# Nanobody variants against a GFA family protein

Target, a GFA family protein: MRLPQTGGCQCGKVRYALTEEPQSVYTCHCTACQRWTSSAFSMGLVVPETAIRLSGVEPKRLQRVADSGRVNTRLVCPECGCWICGIPRDGLVRVRAGSLDDTSWLRPTRHIWTRSKQPWIIFAPSDEVFEAQPPT

Starting nanobody, numbered sequentially along the chain: EVQLVESGGGLVQPGGSLRLSCAASGFTFFQYDLSWVRQAPGKGLEWIGRISVFGSTKYNPSLKSLVTISRDNSKNTLYLQMNSLRAEDTATYYCATSRGLSGEGAYDYWGQGTTVTVSS

Computed backbone of the complex, before any changes:
Amino acid sequence: MRLPQTGGCQCGKVRYALTEEPQSVYTCHCTACQRWTSSAFSMGLVVPETAIRLSGVEPKRLQRVADSGRVNTRLVCPECGCWICGIPRDGLVRVRAGSLDDTSWLRPTRHIWTRSKQPWIIFAPSDEVFEAQPPT
Amino acid sequence: EVQLVESGGGLVQPGGSLRLSCAASGFTFFQYDLSWVRQAPGKGLEWIGRISVFGSTKYNPSLKSLVTISRDNSKNTLYLQMNSLRAEDTATYYCATSRGLSGEGAYDYWGQGTTVTVSS
């Protein structure tokens, strides 16, 4: 794939550019991700926070306090509501892979929270599979 | 015209606290990393810390326990909270901006500074 990789929301008002290759492409099968995306899972990619440049209009921050007390923050387009990314954790930002302009190179090799995956989903034998949050 | 205007400086007693503000205009604030830098009389520039476009912070290790940086994008304002001030914190305090992660490289814009004096 070719850098920079660009993306944004459905309406085009929130935009970004990725200046580095993703460190991983993954799927999350937790029930929150299923609900947030109205899908069997969410697909994300991981870049350093230094490798994503925002442009266009400012994303809206939506916060949810989980039962554990953990705060989950999503950056969404204020106009169309598309979920673009989270905030950095350990210097890394998790970007919604489907928000890329070019998705043809995406291949998730890492699958997390598979304890709640929909039963019909099958992973390639070489993929990393984690029942819950992976270590680190 | 890009402007960065620091305020909140002044005279404070040792052990006291002070909050500095940096009001920004003339550019798209949410797209920039923001930094605080200070200069004590007769000394060079000392980096205090920065806050990224996402709100993540990084501090000079020698100041980490004494300072907190925050930003309010709705007000185009950067803040520096300083606690347990000592005479060595007497300096002119500047805010500065950059596109992307700061640290190395030139800052795009600088403020005029606000002076903090820590004295009995």
């Amino acid at each position: 794939m070719r850098l920079p990789q660009t993306g944004g929301c459905q309406c085009g008002k929130v935009r970004y550019a990725l200046t580095e290759e993703p460190q991983s492409v993954y799927t999350c099968h937790c029930t929150a991700c299923q609900r947030w995306t109205s899908s069997a899972f969410s697909m994300g990619l991981v870049v350093p926070e230094t490798a994503i440049r925002l442009s266009g209009v400012e994303p809206k921050r939506l916060q949810r306090v989980a039962d554990s007390g953990r705060v989950n923050t999503r950056l969404v387009c204020p106009e169309c509501g598309c979920w673009i990314c989270g905030i950095p954790r350990d210097g890394l930002v998790r970007v919604r892979a489907g928000s890329l302009d070019d998705t043809s190179w995406l291949r998730p090799t890492r699958h997390i929270w598979t304890r709640s995956k929909q039963p019909w989903i099958i992973f390639a034998p070489s993929d990393e599979v984690f029942e819950a949050q992976p270590p680190t | 015209e890009v402007q960065l205007v620091e305020s909140g400086g002044g005279l404070v007693q040792p052990g006291g606290s002070l909050r500095l503000s940096c009001a920004a205009s003339g550019f798209t604030f949410f797209q920039y990393d923001l930094s605080w830098v200070r200069q004590a009389p007769g000394k060079g520039l000392e980096w205090i810390g920065r806050i990224s476009v996402f709100g993540s912070t990084k501090y000079n290790p020698s100041l980490k326990s004494l300072v907190t940086i925050s930003r309010d994008n709705s007000k185009n304002t950067l803040y520096l909270q300083m606690n347990s001030l000592r005479a060595e914190d007497t300096a002119t305090y500047y805010c500065a901006t950059s596109r992307g992660l700061s640290g190395e490289g030139a800052y795009d814009y600088w403020g005029q500074g606000t002076t903090v004096t820590v004295s009995s």

All structures and outcomes here were computed, and none was measured.

## CDR3 and CDR2 at the target surface

Trial 1. Introducing L101G was predicted to raise binding to the target. In the binder's CDR3, Leu101 had only grazed target Thr50, while Gly101 lay in light contact with target Thr50, Ile52 and Arg53. No strong new contact explained the gain, but glycine has no side chain and may have let the loop settle closer. L101G was carried forward, and this variant became the parent.

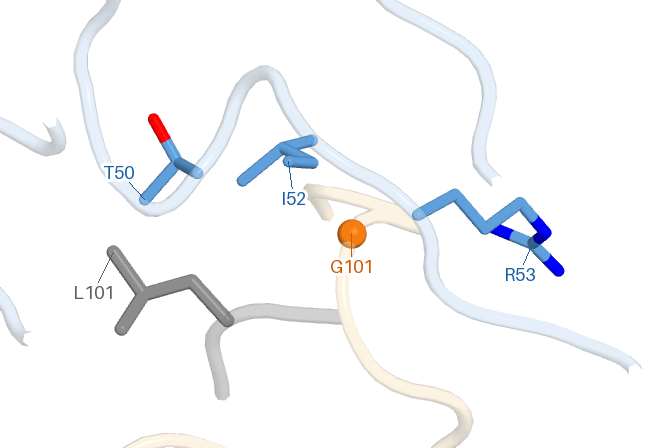
L101G near target Thr50, Ile52 and Arg53, with the old binder laid onto the new pose, the old side chain gray, the new residue orange and target residues blue. Throughout, dashed lines are the polar contacts of just the one model drawn; the description keeps to bonds found in a majority of the models.

Trial 2. In silico, V53N+G101D lowered affinity for the target sharply. In the parent, CDR2 Val53 had brushed target Arg61, and Gly101 had rested lightly against the target. The variant could not be placed reliably, so its contacts were unknown. Either added polar group might have been costly to shield from water.

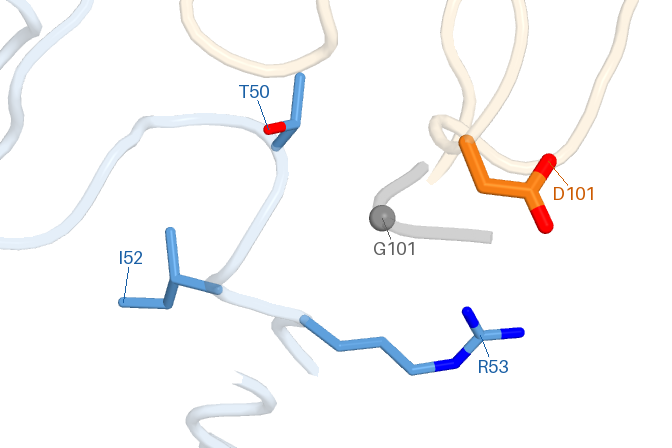
G101D, with the variant laid onto the parent's pose beside target Thr50, Ile52 and Arg53.

Trial 3. Relative to the parent, F54M+G55D made the nanobody a poorer predicted binder. CDR2 Phe54 had packed against target Glu49, Ile52, Leu54, Leu75, Pro88 and Val93, with a backbone hydrogen bond to target Arg61. Of these partners, methionine kept only Pro88 and Val93, and binder Phe30 also lost target Pro59. Binder Asp55 formed a salt bridge with target Arg61, which glycine had scarcely reached, but this apparently did not repay the thinner packing in a largely hydrophobic pocket.

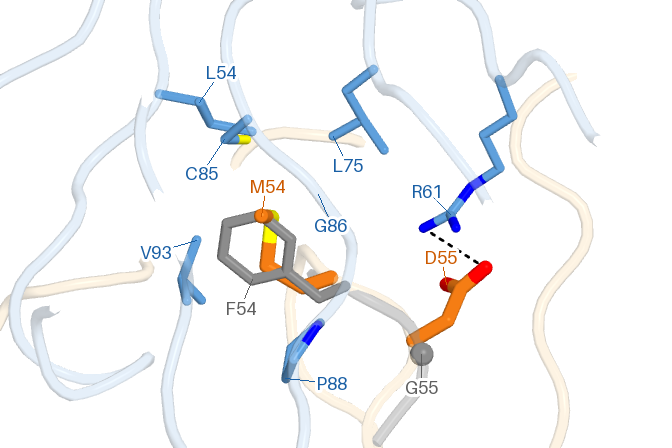
F54M+G55D among target Leu54, Arg61, Leu75, Pro88 and Val93.

Trial 4. Introducing G101M was expected to lower binding. Binder Met101 packed against target Thr50, more contact than glycine had made there. However, binder Arg99 lost both its packing against target Arg53 and its hydrogen bond to the backbone of target Leu54. A long side chain at 101 seemed to buy a local contact by displacing another part of CDR3.

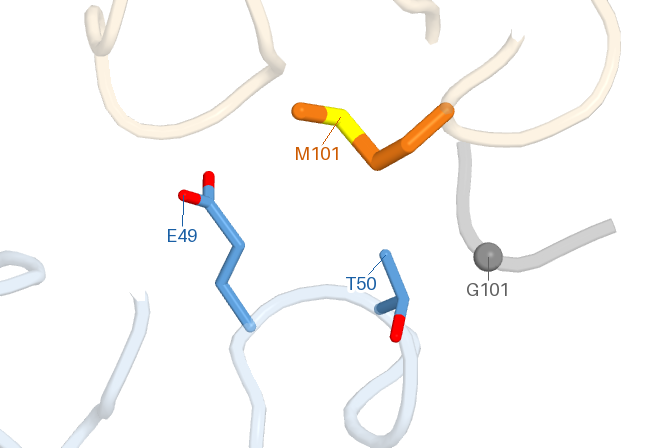
G101M near target Glu49 and Thr50, with the old binder laid onto the new pose.

## The loops along target Glu49 to Gly56

Trial 5. In silico, Q31F+G101Q greatly reduced affinity. CDR1 Gln31 had skimmed target Leu54, Ser55 and Gly56, and no trustworthy complex emerged to show where the new side chains went. Crowding at binder position 101 would have fitted trial 4, although the aromatic ring at 31 could also have contributed.

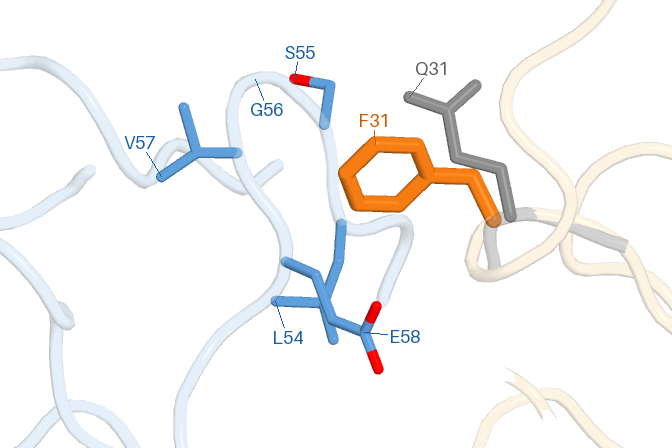
Q31F beside the target stretch from Leu54 to Glu58.

Trial 6. Compared with the parent, S52H+R99F gave a far poorer binder in the prediction. CDR2 Ser52 had hydrogen-bonded to target Glu49. CDR3 Arg99 had lain against target Arg53, despite their like charges, and bonded to the backbone of target Leu54. A phenylalanine side chain cannot donate that bond, but the variant's placement was uncertain and this trial could not separate the mutations.

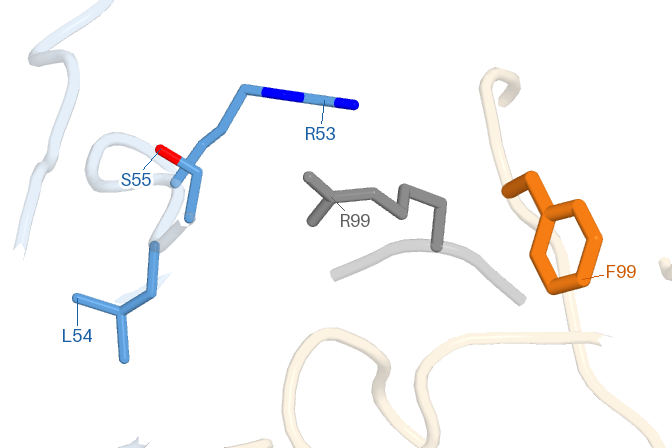
R99F beside target Arg53, Leu54 and Ser55.

Trial 7. Introducing R99D+G100Y was predicted to weaken binding severely. On charge alone, aspartate at binder position 99 might have suited target Arg53, but it lacks arginine's reach and hydrogen-bond donors. Tyrosine added bulk where binder Gly100 had only just met that same target residue. With no dependable model of the complex, both explanations remained conjecture.

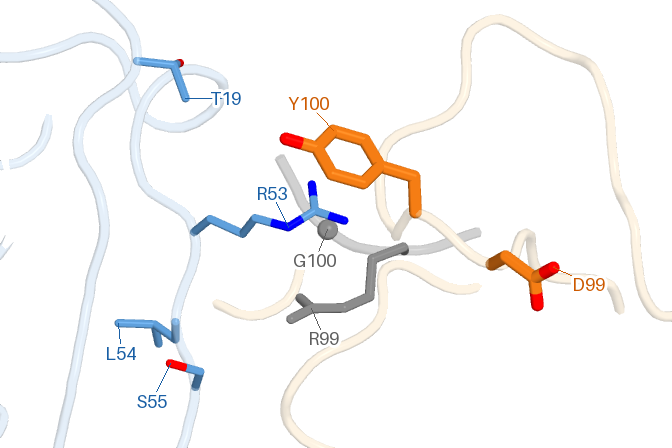
R99D+G100Y, with the variant laid onto the parent's pose near target Thr19, Arg53, Leu54 and Ser55.

Trial 8. In silico, S52H alone caused a large drop in affinity. Where binder Ser52 had hydrogen-bonded to target Glu49, histidine packed against that residue and bonded to its backbone. Binder Phe54 lost its packing with target Glu49, and binder Phe30 traded target Pro59 for Leu54. The larger ring probably shifted the way the binder sat. Because S52H was so costly alone, trial 6 said little about R99F.

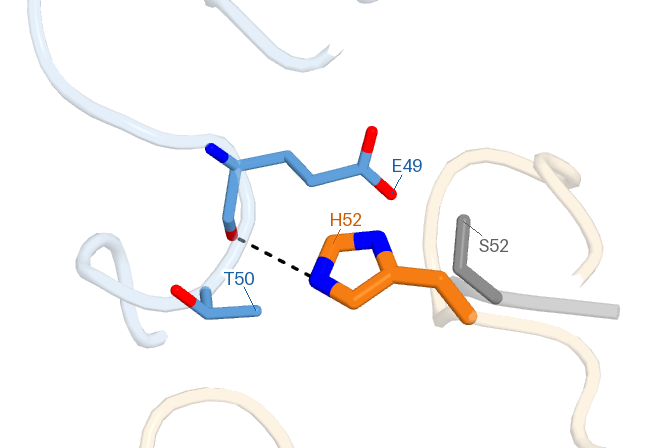
S52H next to target Glu49 and Thr50.

Trial 9. Relative to the parent, R99A+G101S made the nanobody a much weaker predicted binder. No bound arrangement could be assigned with confidence. Alanine was too short to reproduce the contacts of binder Arg99 with target Arg53 and Leu54, and serine would have restricted the backbone more than Gly101. Removing the like-charge pairing had again brought no net benefit, though again alongside a second mutation.

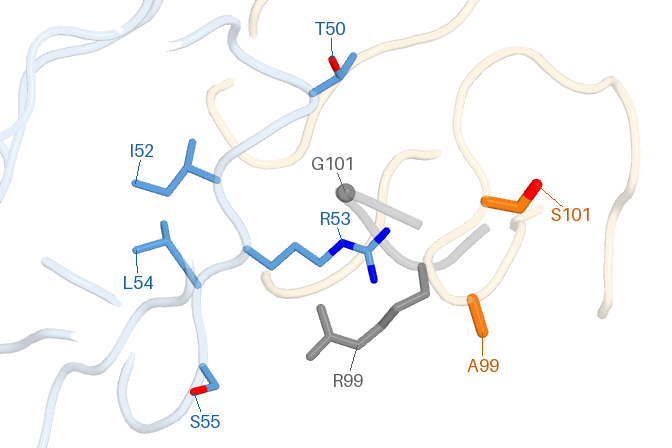
R99A+G101S facing target Thr50 and Ile52 through Ser55.

Trial 10. Introducing Q31R+S56G lowered computed binding steeply. The first mutation put a long, charged side chain where binder Gln31 had lightly met target Leu54 through Gly56. The second removed the hydroxyl of CDR2 Ser56, which had hydrogen-bonded to target Glu49. The modelled complex was too uncertain to show which change mattered.

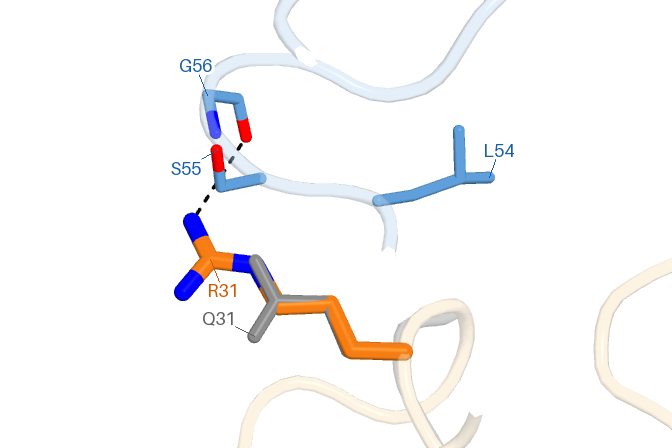
Q31R near target Leu54, Ser55 and Gly56.

## The hydrophobic pocket and its neighbours

Trial 11. In silico, F54I+R99K cut affinity by a wide margin and left the binding geometry unresolved. Both mutations preserved general chemistry while changing shape. Isoleucine branches close to the backbone and might have fitted the target pocket less well than binder Phe54. Lysine kept the charge of binder Arg99 but lacked the flat guanidinium group that can stack against another arginine.

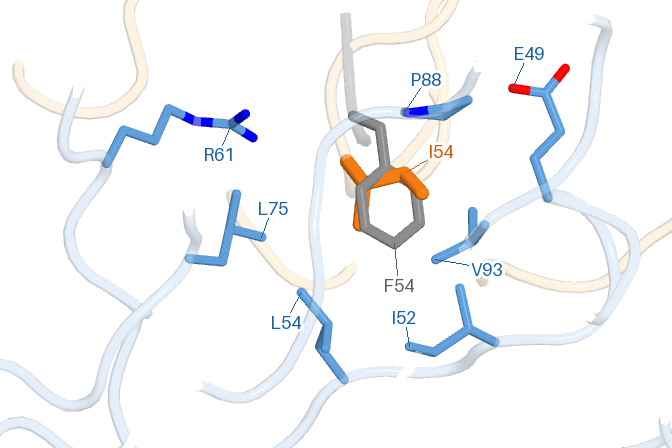
F54I among target Glu49, Ile52, Leu54, Arg61, Leu75, Pro88 and Val93.

Trial 12. Against the parent, Q31N yielded a poorer predicted binder. Binder Asn31 still made glancing contact with target Leu54 and Ser55 but no longer reached target Gly56. Glutamine's extra length may have helped, although such faint contacts did not fully explain the loss.

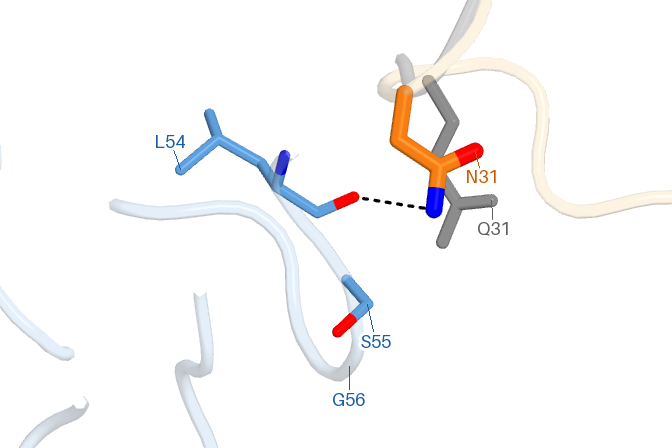
Q31N alongside target Leu54, Ser55 and Gly56.

Trial 13. Introducing F54Y+R99E was expected to reduce binding greatly, and no credible pose was obtained. Tyrosine at binder position 54 would have brought a hydroxyl into mostly nonpolar surroundings. Glutamate at 99 complemented target Arg53 in charge, but its side chain could not donate a hydrogen bond to the backbone of target Leu54. Either could have accounted for the result.

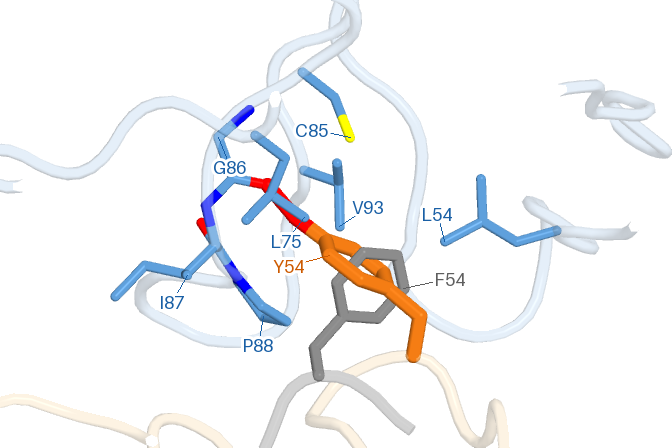
F54Y among target Leu54, Leu75, Cys85 through Pro88, and Val93.

Trial 14. In silico, F54L+S56G raised affinity by a large margin. Binder Leu54 kept the packing against target Ile52, Pro88 and Val93 and the backbone hydrogen bond to target Arg61. It gave up target Glu49, Leu54 and Leu75 and picked up Cys85. Binder Gly56 bonded to target Glu49 through its backbone, replacing the serine's bond.

Elsewhere, binder Phe30 and Gln31 gained packing against target Leu54, as did binder Arg50 against target Glu49. Binder Phe30 lost target Pro59, and framework Asn73 stopped packing against target Glu58. The smaller residues plausibly let CDR2 seat more snugly. S56G had also been in the unfavorable pair of trial 10, so the accompanying mutation evidently mattered. Both mutations joined L101G in the new parent.

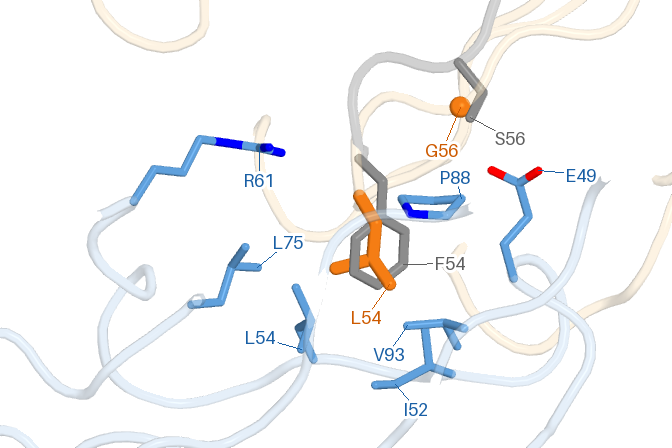
F54L+S56G with target Glu49, Ile52, Leu54, Arg61, Leu75, Pro88 and Val93.

## Around target Glu49 and Thr50

Trial 15. Relative to the new parent, G56S made the nanobody a far poorer predicted binder. The restored serine hydrogen-bonded to target Glu49 and pressed against target Pro88. Meanwhile, binder Arg50 and Ser52 lost their packing with target Glu49, and binder Leu54 lost target Cys85. This reversal isolated Gly56 as important when the binder carried Leu54, perhaps because even a small side chain propped the loop away.

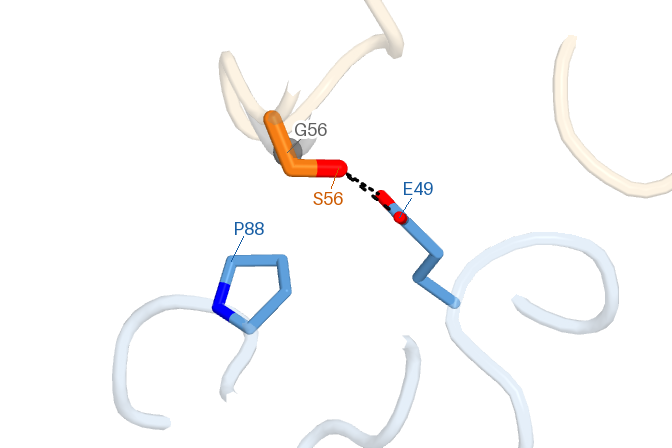
G56S with target Glu49 and Pro88.

Trial 16. Introducing Q31Y+G103S was predicted to lower binding sharply. Binder Tyr31 kept glutamine's packing against target Leu54, added target Ser55 and hydrogen-bonded to the backbone of target Gly56. In CDR3, Gly103 had shared a backbone-to-backbone hydrogen bond with target Thr50, whereas Ser103 held no lasting contact. Target Thr50 also lost its backbone bond with binder Gly101 and its packing with binder Glu104, and binder Arg50 no longer packed against target Glu49. The CDR3 losses appeared to outweigh the CDR1 gains, though neither mutation was tried alone.

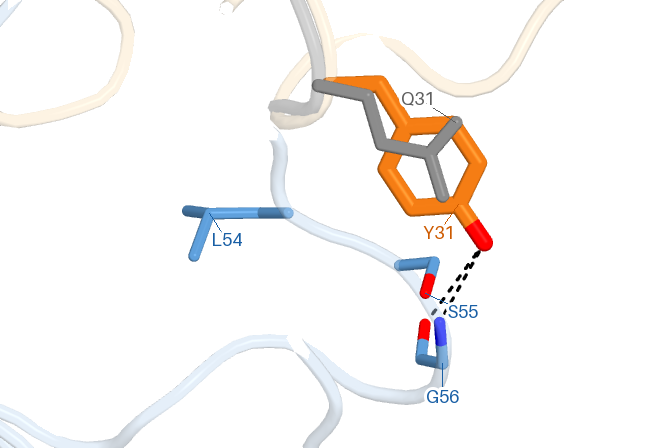
Q31Y beside target Leu54, Ser55 and Gly56.

Trial 17. In silico, D33Y lowered affinity. CDR1 Asp33 had made only marginal contact with target Thr50, while tyrosine reached the backbone of target Glu49 with a hydrogen bond. Binder Asn73 regained packing against target Glu58, and the charge of binder Arg99 no longer sat close to target Arg53. However, binder Arg50 and Ser52 both stopped packing against target Glu49, suggesting that the ring disturbed a better arrangement than it created.

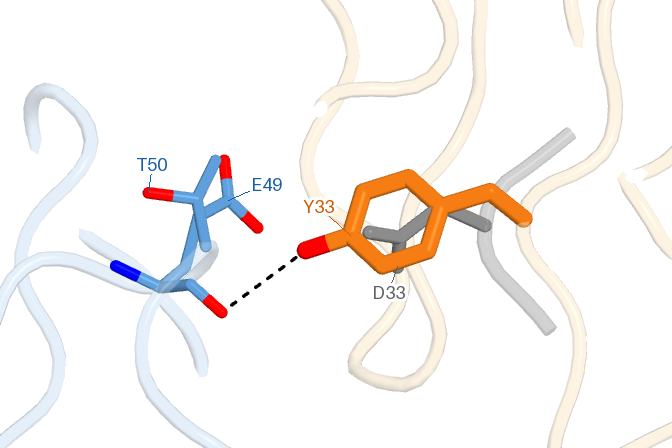
D33Y near target Glu49 and Thr50.

Trial 18. Compared with the parent, G101Q produced a much poorer binder in the model. The backbone of binder Gly101 had hydrogen-bonded to target Thr19 and to the backbones of target Thr50 and Ile52. Glutamine made none of these bonds and merely brushed target Arg53. Binder Arg50 and Leu54 lost packing with target Glu49 and Cys85, respectively, and easing the like-charge approach of binder Arg99 to target Arg53 did not compensate. As with leucine and methionine, the side chain probably kept CDR3 from lying close.

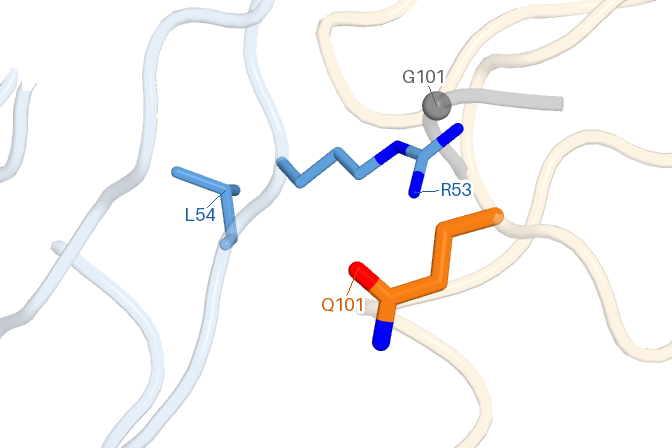
G101Q near target Arg53 and Leu54, with the old binder laid onto the new pose.

## The whole interface

The best design was the variant from trial 14, carrying F54L+S56G+L101G. It was predicted to bind far better than the start, and its interface was modelled with confidence.

Final sequence: EVQLVESGGGLVQPGGSLRLSCAASGFTFFQYDLSWVRQAPGKGLEWIGRISVLGGTKYNPSLKSLVTISRDNSKNTLYLQMNSLRAEDTATYYCATSRGGSGEGAYDYWGQGTTVTVSS

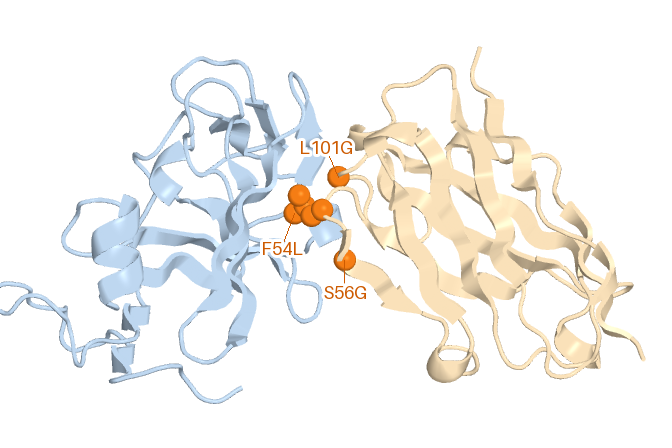
The whole final complex, with the target pale blue, the binder pale orange and the changes F54L+S56G+L101G as orange spheres.

The predictions favored a binder whose loops could bring their backbones right up to this target. That meant glycine at binder position 101, facing target Thr19, Thr50 and Ile52, and glycine at 56, facing target Glu49. Binder Gly103 probably played a similar part at target Thr50, though it was changed only in a pair.

At binder position 54, the predictions favored a hydrophobic side chain for the pocket of target Ile52, Cys85, Pro88 and Val93, with leucine alongside Gly56 the best combination tried. Target Glu49 was best served by the binder's small Ser52 and a salt bridge from its Arg50. Binder Phe30, Gln31 and Val53 covered target Leu54, with Phe30 extending to target Val57 and Glu58, and binder Asn73 hydrogen-bonded to target Glu58. Binder Arg99 appeared worth keeping for its packing and its bond to the target backbone, although every replacement came with another mutation.

The predictions disfavored side chains at the binder's close-fitting glycines, rings at positions 33 and 52, and a shorter amide at 31. They also disfavored gaining a hydrogen bond or salt bridge at the expense of the packing around it.